# Minibinder mutations against a flavin reductase like domain-containing protein

The target was a flavin reductase like domain-containing protein from Actinomycetes.

Target sequence: MTIHTDHPFVPAEGDKDAFRRLRGRLPAPATVVATGEGRARVGLTVSSIVLVDGREPAVTLFVDPDSDLGEALEPGVRAAVSVLQAGDDWLAEVFAGLAPAPGGMFTVGTWLDSAWGPRLQDRSWCGFAVDEVREVGWSHQVTGTVGEVGVVAASGVAHARGRFHDLG

Starting binder sequence: SAGTLPTMGFTINSPADVADWSHDDLRKLIRHILRKNGRAREAREIADELKRMSMDELREKIVYLLDLFQ

Folding the sequences together gives this model.
Amino acid sequence: MTIHTDHPFVPAEGDKDAFRRLRGRLPAPATVVATGEGRARVGLTVSSIVLVDGREPAVTLFVDPDSDLGEALEPGVRAAVSVLQAGDDWLAEVFAGLAPAPGGMFTVGTWLDSAWGPRLQDRSWCGFAVDEVREVGWSHQVTGTVGEVGVVAASGVAHARGRFHDLG
Amino acid sequence: SAGTLPTMGFTINSPADVADWSHDDLRKLIRHILRKNGRAREAREIADELKRMSMDELREKIVYLLDLFQ
């Protein structure tokens, strides 16, 4: 069964607007998740992401299954999370598909190759391998095991109410 | 900076400055300018119209919007 974008049980416009406003009031991290090599690199700005401590650290994140990243993140695939910082607004919008990038999205920002995929230079980051993909609502929940971590001291950024906010 | 194109290194004063941009990139820029200037609903609603515009019309619209929102 193909889910139509106008699902018959979607709340009335006013109710859906209230939920969207609620989501906007919940501050979220700002990251770019990327995988692949060379011209096969794909990446997406991801704000629905949680890092989970444990004996083996884990990540879970939510992506549009129809995005290039969503199609690429299958069990066994390696990917990298780059944590955005103050000044990364344009980069975040490019990787969200909201701003143009003549010459390709990976010409925006300074990218390094890693064993886990493309990561931003001078940004906190982690590499993970995908363990499981689940459908949740209209998204895929991707869960994986973290294999490498790098941390950089920098002012953070949160996404809230459609904007990026510097964290002091 | 305050949502300006200079943070990306783009300076656009005429259609010639975006002469080699793809149709998709031109459309993305138009919608981006609208969103950054409080016209997010218009940015969503104009998407199909932009797909039907010529490259020259898109370039002229970009210059118009940048001038309008200065």

All structures and changes in binding described here were predicted computationally, not observed in experiments.

## Valine in place of Leu29

Valine in place of Leu29, in the binder's first helix, was predicted to be deleterious. The leucine had rested against target Pro100, whereas the valine design could not be placed on the target with confidence. The shorter, β-branched side chain may have lacked the reach or suited the helix less well.

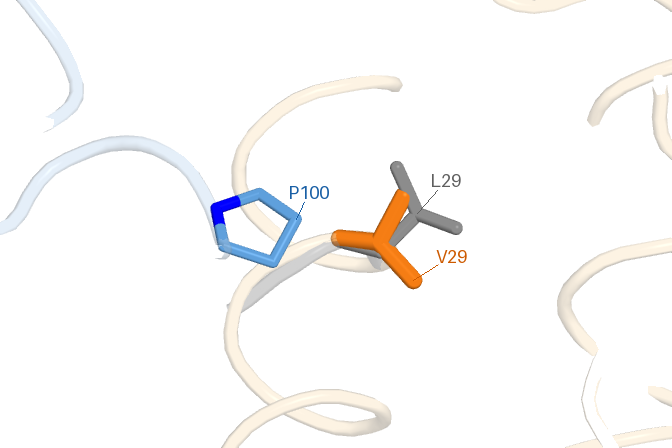
Valine in place of Leu29 beside target Pro100, with the variant overlaid on the earlier pose, the old side chain gray, the new one orange and the target blue. The close-ups each come from a single predicted structure, whose polar contacts are dashed; only those that persist from model to model count as bonds in the text.

## Leucine in place of Asp25

With leucine in place of Asp25, in the same helix, predicted affinity fell below that of the starting design. The aspartate had also touched target Pro100, and no reliable pose emerged without it. Extra hydrophobicity was apparently no substitute for the small carboxylate.

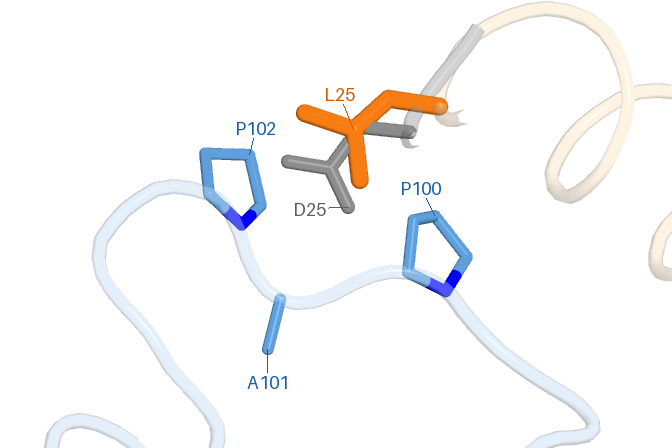
Leucine in place of Asp25, with target Pro100, Ala101 and Pro102.

## Tryptophan in place of His32

Tryptophan in place of His32, further along the first helix, was predicted to be beneficial. The histidine had packed against target Trp90 and hydrogen-bonded to target Glu93. In a shifted pose, tryptophan did both and also reached target Ala99, probably because indole offers a larger surface while retaining an NH donor. This became the best design so far.

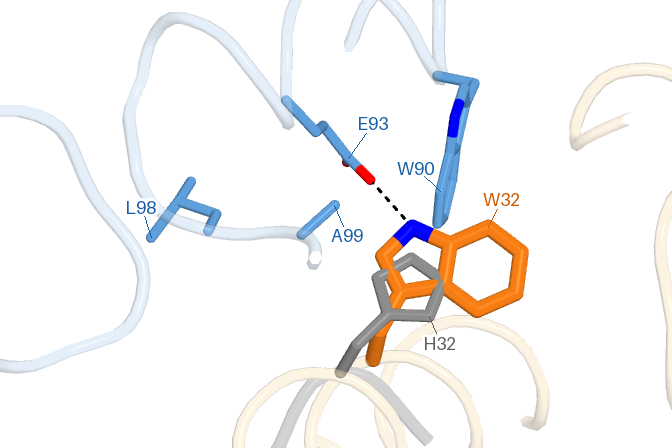
Tryptophan in place of His32, with target Trp90, Glu93, Leu98 and Ala99.

## Proline in place of Gly9 and tyrosine in place of Phe10

Proline in place of Gly9 and tyrosine in place of Phe10, both in the binder's N-terminal loop, raised predicted affinity sharply. Neither old residue had made a lasting contact in the Trp32 design. Now both new rings lay against target Trp90, and Tyr10 also met target Pro102.

The pose shifted: the backbone of binder Gly3 hydrogen-bonded to target His165, binder Pro6 and Arg35 gained packing against target Glu93 and Leu98 respectively, and binder Lys36 lost its salt bridge to Glu93. Proline may have stiffened the loop, but neither mutation was tested alone. Both were carried forward.

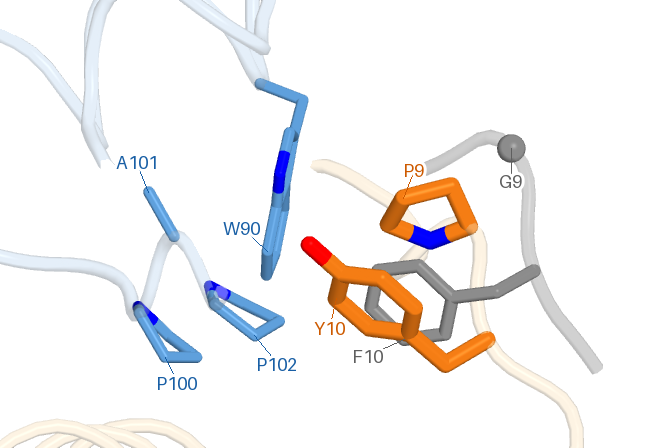
Proline in place of Gly9 and tyrosine in place of Phe10, with target Trp90 and Pro100 to Pro102.

## Glycine in place of Arg35

The design with glycine in place of Arg35 was expected to be a weaker binder than the best design so far. From the first helix, arginine had leaned on target Leu98 and hydrogen-bonded to its backbone. Glycine, with no side chain, did neither, and binder Pro6 also came away from target Trp90.

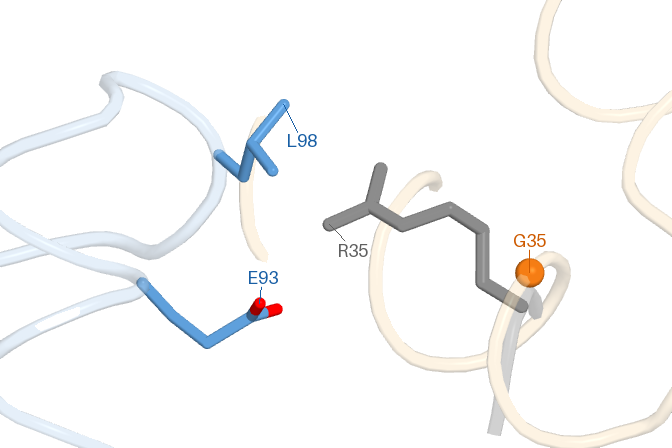
Glycine in place of Arg35, with target Glu93 and Leu98.

## Phenylalanine in place of Leu29

Phenylalanine in place of Leu29 lowered predicted affinity. The ring still touched target Pro100, but the pose moved. Although binder Lys36 regained its salt bridge, binder Gly3 lost its bond to target His165, and binder Pro6 left target Asp89 and Trp90. Given the valine result, position 29 seemed to need leucine's particular size and shape.

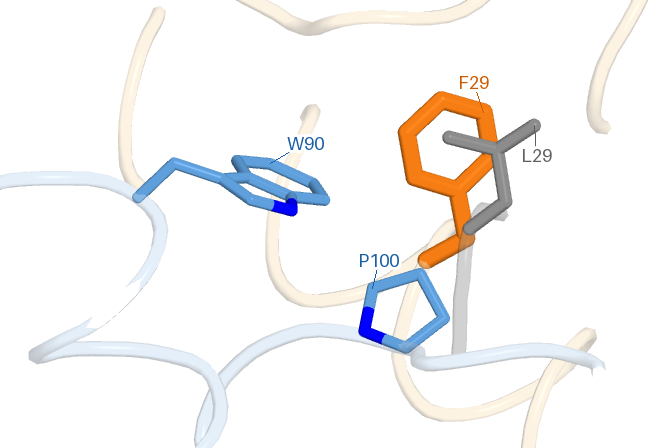
Phenylalanine in place of Leu29, with target Trp90 and Pro100.

## Tyrosine in place of Thr4

With tyrosine in place of Thr4, in the N-terminal loop, predicted affinity rose. Threonine had only grazed target Asp89, Arg163 and Phe164. Tyrosine packed against Asp89 and the target strand residues Phe164 and Asp166, hydrogen-bonded to Asp166, and paired its backbone with that of Phe164.

Nearby, binder Leu5 met Arg163, binder Pro6 met Phe164, and the backbone of binder Thr7 bonded to Asp89. Fastening the loop along the strand apparently outweighed the contacts lost by binder Gly3, Pro6 and Tyr10 with target His165, Trp90 and Pro102, respectively. Tyr4 joined Pro9, Tyr10 and Trp32 in the best design so far.

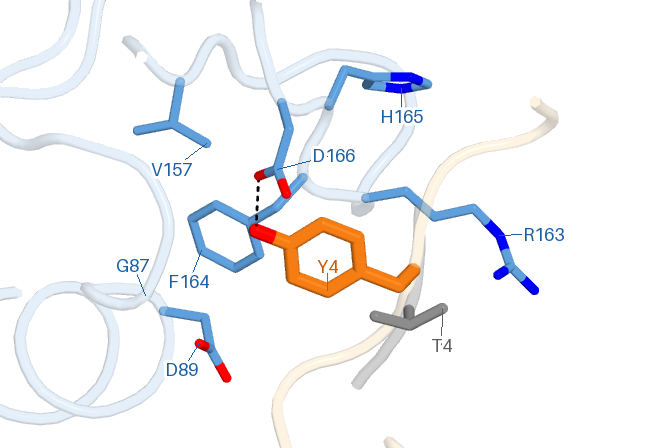
Tyrosine in place of Thr4, with target Asp89 and Arg163 to Asp166.

## Phenylalanine in place of Tyr4

Phenylalanine in place of Tyr4 was predicted to be deleterious. Although only the hydroxyl was removed, the residue lost both hydrogen bonds and merely brushed target Asp89 and Phe164. Binder Leu5, Pro6 and Thr7 also gave up their new contacts, suggesting that the hydroxyl helped hold this whole stretch in register.

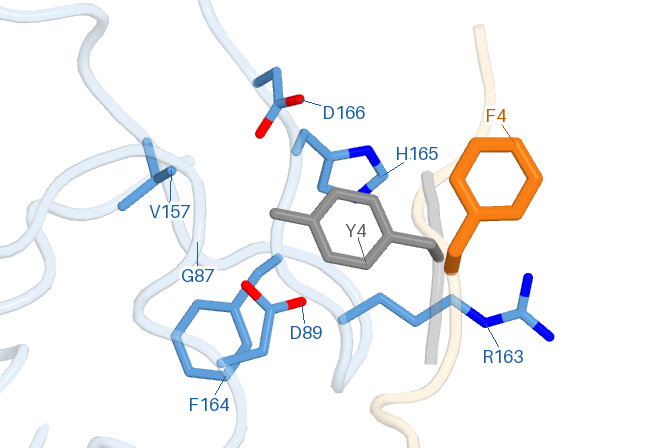
Phenylalanine in place of Tyr4, with target Asp89 and Arg163 to Asp166.

## Methionine in place of Arg35

Methionine in place of Arg35 was predicted to be neutral, and arginine was retained. Methionine kept the packing against target Leu98 without the hydrogen bond. Binder Trp32 also reached Leu98 and the Lys36 salt bridge returned, while binder Asp25 lost a hydrogen bond to the backbone of target Ala101. Set beside glycine, this suggested that a long side chain mattered more here than charge.

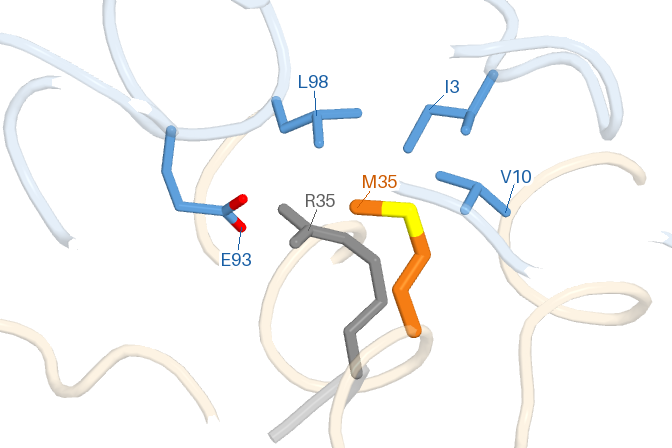
Methionine in place of Arg35, with target Ile3, Val10, Glu93 and Leu98.

## Valine in place of Trp21

Valine in place of Trp21, in the loop before the first helix, caused a steep fall in predicted affinity. The indole had spanned target Pro100 and Pro102, and without it the binder's placement became uncertain. Proline rings stack well on aromatic faces, a role that valine presumably could not fill.

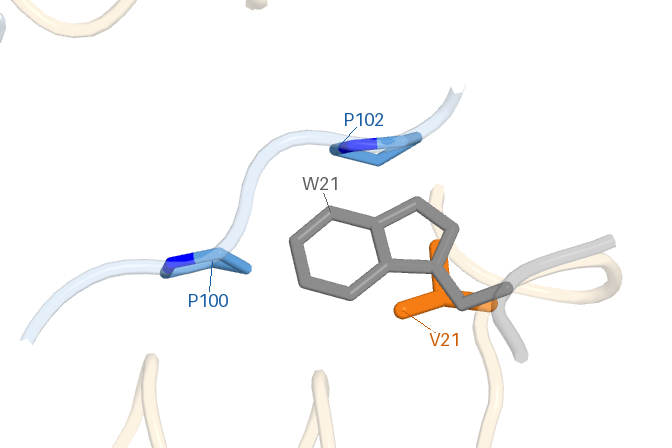
Valine in place of Trp21, with target Pro100 and Pro102.

## Isoleucine in place of Leu5

Isoleucine in place of Leu5 was expected to give a weaker binder. Leucine had lain against target Arg163, but its isomer found no steady partner. Binder Tyr4 lost hold of target Asp166, and binder Pro6 of target Phe164, although binder Tyr10 and Lys36 recovered their earlier contacts. Branching nearer the backbone may have disturbed the loop's fit along the strand.

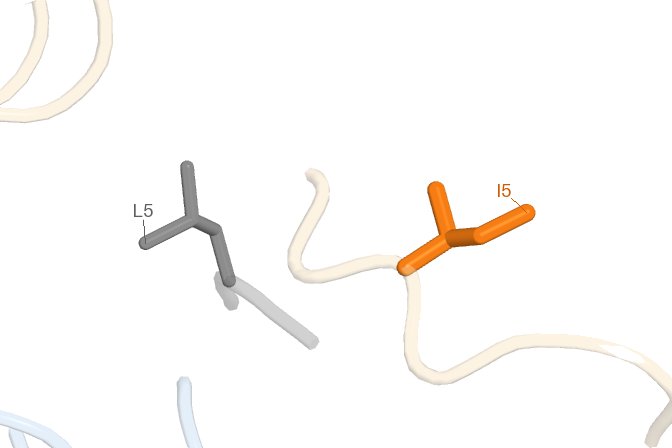
Isoleucine in place of Leu5, with the old binder overlaid on the new pose and no target residue near enough to draw.

## Glutamine in place of Leu5 and tryptophan in place of Met8

Together, glutamine in place of Leu5 and tryptophan in place of Met8 were predicted to be strongly deleterious. Glutamine left target Arg163 and only skimmed target Asp89, while tryptophan touched target Trp90 as methionine had. In the same loop, Tyr4 lost both hydrogen bonds and Pro6 left target Glu93, though Tyr10 regained target Pro102. Either mutation could have unsettled the loop.

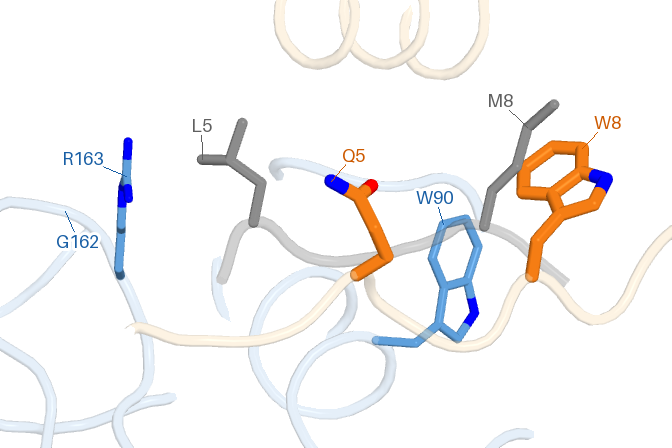
Glutamine in place of Leu5 and tryptophan in place of Met8, with target Trp90, Gly162 and Arg163.

## Asparagine in place of Tyr4 and alanine in place of Arg35

With asparagine in place of Tyr4 and alanine in place of Arg35, predicted affinity fell far below that of the best design so far. Neither small residue held a contact, so the binder lost both the tyrosine's grip on the target strand and the arginine's on target Leu98. Binder Leu5, Pro6 and Thr7 shed contacts too, and the return of the Lys36 salt bridge did not compensate.

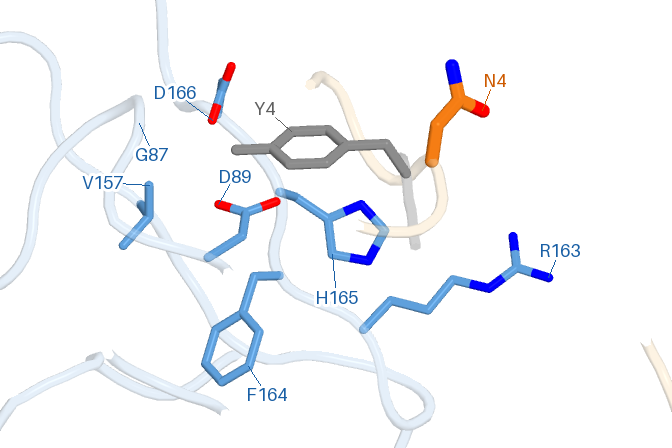
Asparagine in place of Tyr4, with target Asp89 and Arg163 to Asp166.

## Asparagine in place of Pro6 and methionine in place of Asp25

The design with asparagine in place of Pro6 and methionine in place of Asp25 was expected to be a much weaker binder. Proline had touched target Asp89, Glu93 and Phe164, and asparagine kept none of these contacts. Methionine lay along target Pro100 to Pro102 but lacked the aspartate's hydrogen bond to Ala101. Binder Tyr4 also lost its hydrogen bonds, while Tyr10 and Lys36 regained contacts. The cost could not be divided between the two mutations.

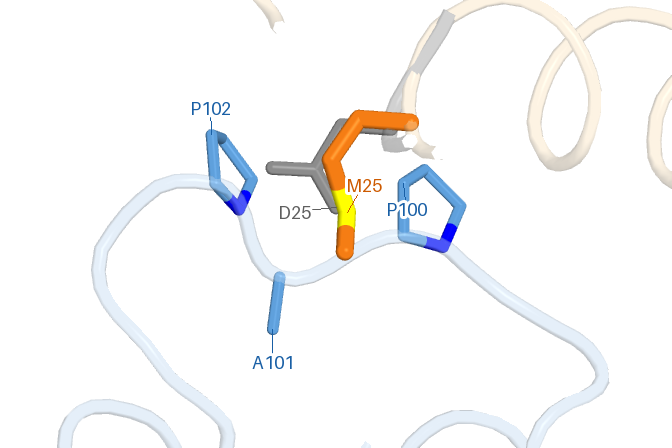
Methionine in place of Asp25, with target Pro100, Ala101 and Pro102.

## Glutamate in place of Asp25 and proline in place of Arg35

Glutamate in place of Asp25, combined with proline in place of Arg35, greatly reduced predicted affinity. Glutamate preserved the charge but touched only target Pro102, losing Pro100 and the bond to Ala101. Proline let go of target Leu98 and may also have strained the helix. Binder Lys28 reached Leu98 and Lys36 paired with target Glu93, but these gains did not make up the difference.

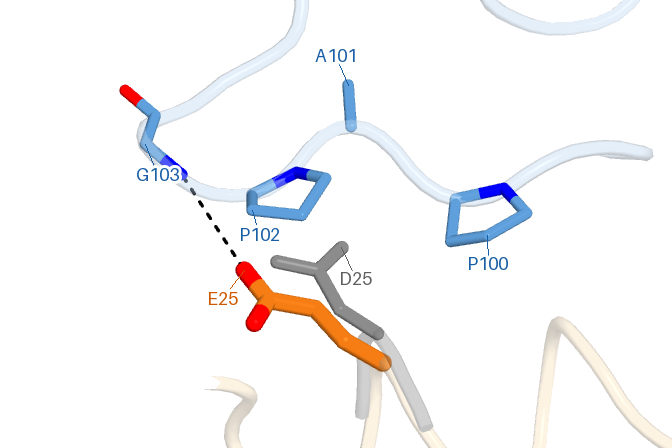
Glutamate in place of Asp25, with target Pro100 to Gly103.

## Glycine in place of Asp25

Glycine in place of Asp25 was predicted to be highly deleterious. The packing against target Pro100 and Pro102 and the hydrogen bond to Ala101 dwindled to a glancing contact with Pro100. No other contacts changed, which pointed to the aspartate's own interactions, although glycine may also have loosened the helix.

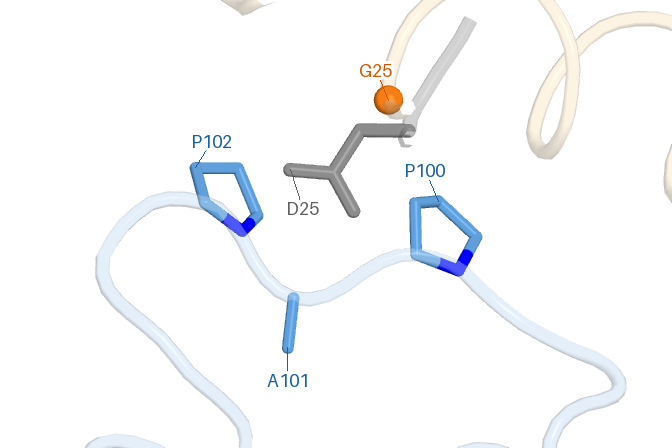
Glycine in place of Asp25, with target Pro100, Ala101 and Pro102.

## Arginine in place of Pro6 and tryptophan in place of Leu29

With arginine in place of Pro6 and tryptophan in place of Leu29, predicted affinity fell sharply. Arginine kept none of the proline's contacts, while tryptophan stayed against target Pro100. The pose shifted, and binder Tyr4 lost target Phe164 and its bond to target Asp166, even as binder Tyr10 and Lys36 recovered contacts. A more flexible loop and excess bulk at position 29 could each have contributed.

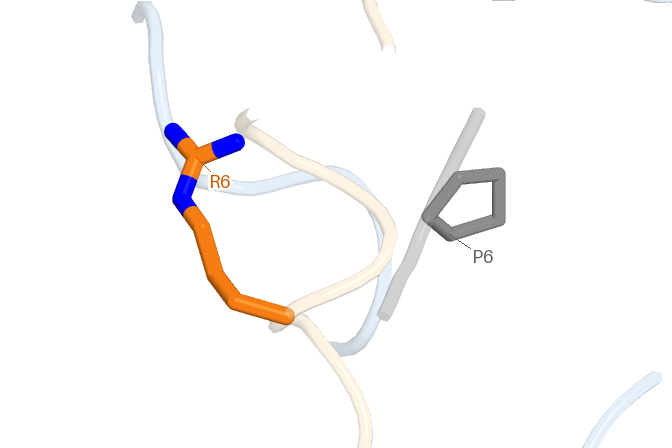
Arginine in place of Pro6, with the old binder overlaid on the new pose and no target residue near enough to draw.

## The design with Tyr4, Pro9, Tyr10 and Trp32

The best design overall carried tyrosine in place of Thr4, proline in place of Gly9, tyrosine in place of Phe10 and tryptophan in place of His32. It was expected to be a far stronger binder than the starting design, and its interface was modelled with confidence.

Final binder sequence: SAGYLPTMPYTINSPADVADWSHDDLRKLIRWILRKNGRAREAREIADELKRMSMDELREKIVYLLDLFQ

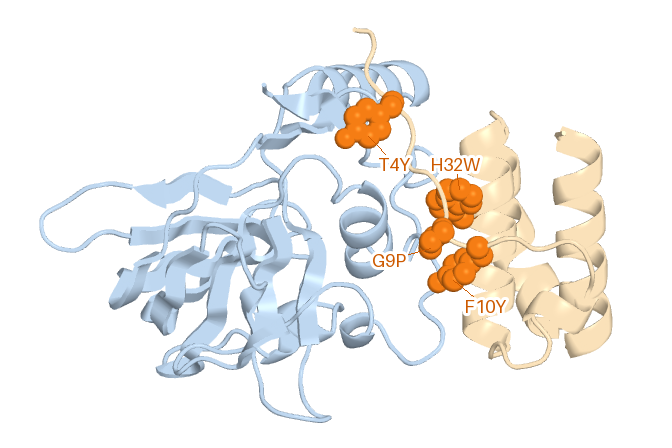
The whole final complex, with the target pale blue, the binder pale orange and the side chains that differ from the start as orange spheres.

## What this target wants from a binder

The predictions favored a binder that covered three patches. Along the target strand from Arg163 to Asp166, they favored tyrosine at binder position 4, hydroxyl included, followed by Leu5 and Pro6. Around target Trp90, they favored a cluster of rings and nonpolar side chains: Met8, the Pro9 and Tyr10 pair, and Trp32, which also hydrogen-bonded to target Glu93. On the target loop from Leu98 to Pro102, they favored a broad aromatic at position 21, a short hydrogen-bonding aspartate at 25, leucine at 29 and a long side chain such as arginine or methionine at 35, with binder Lys28 packing alongside.

The predictions argued against trimming positions 21, 25 or 35, changing the size of Leu29, or making mutations that pulled Tyr4 off the strand. The salt bridge from binder Lys36 to target Glu93 was a poor guide, since it appeared in many designs with lower predicted affinity and was absent from the best.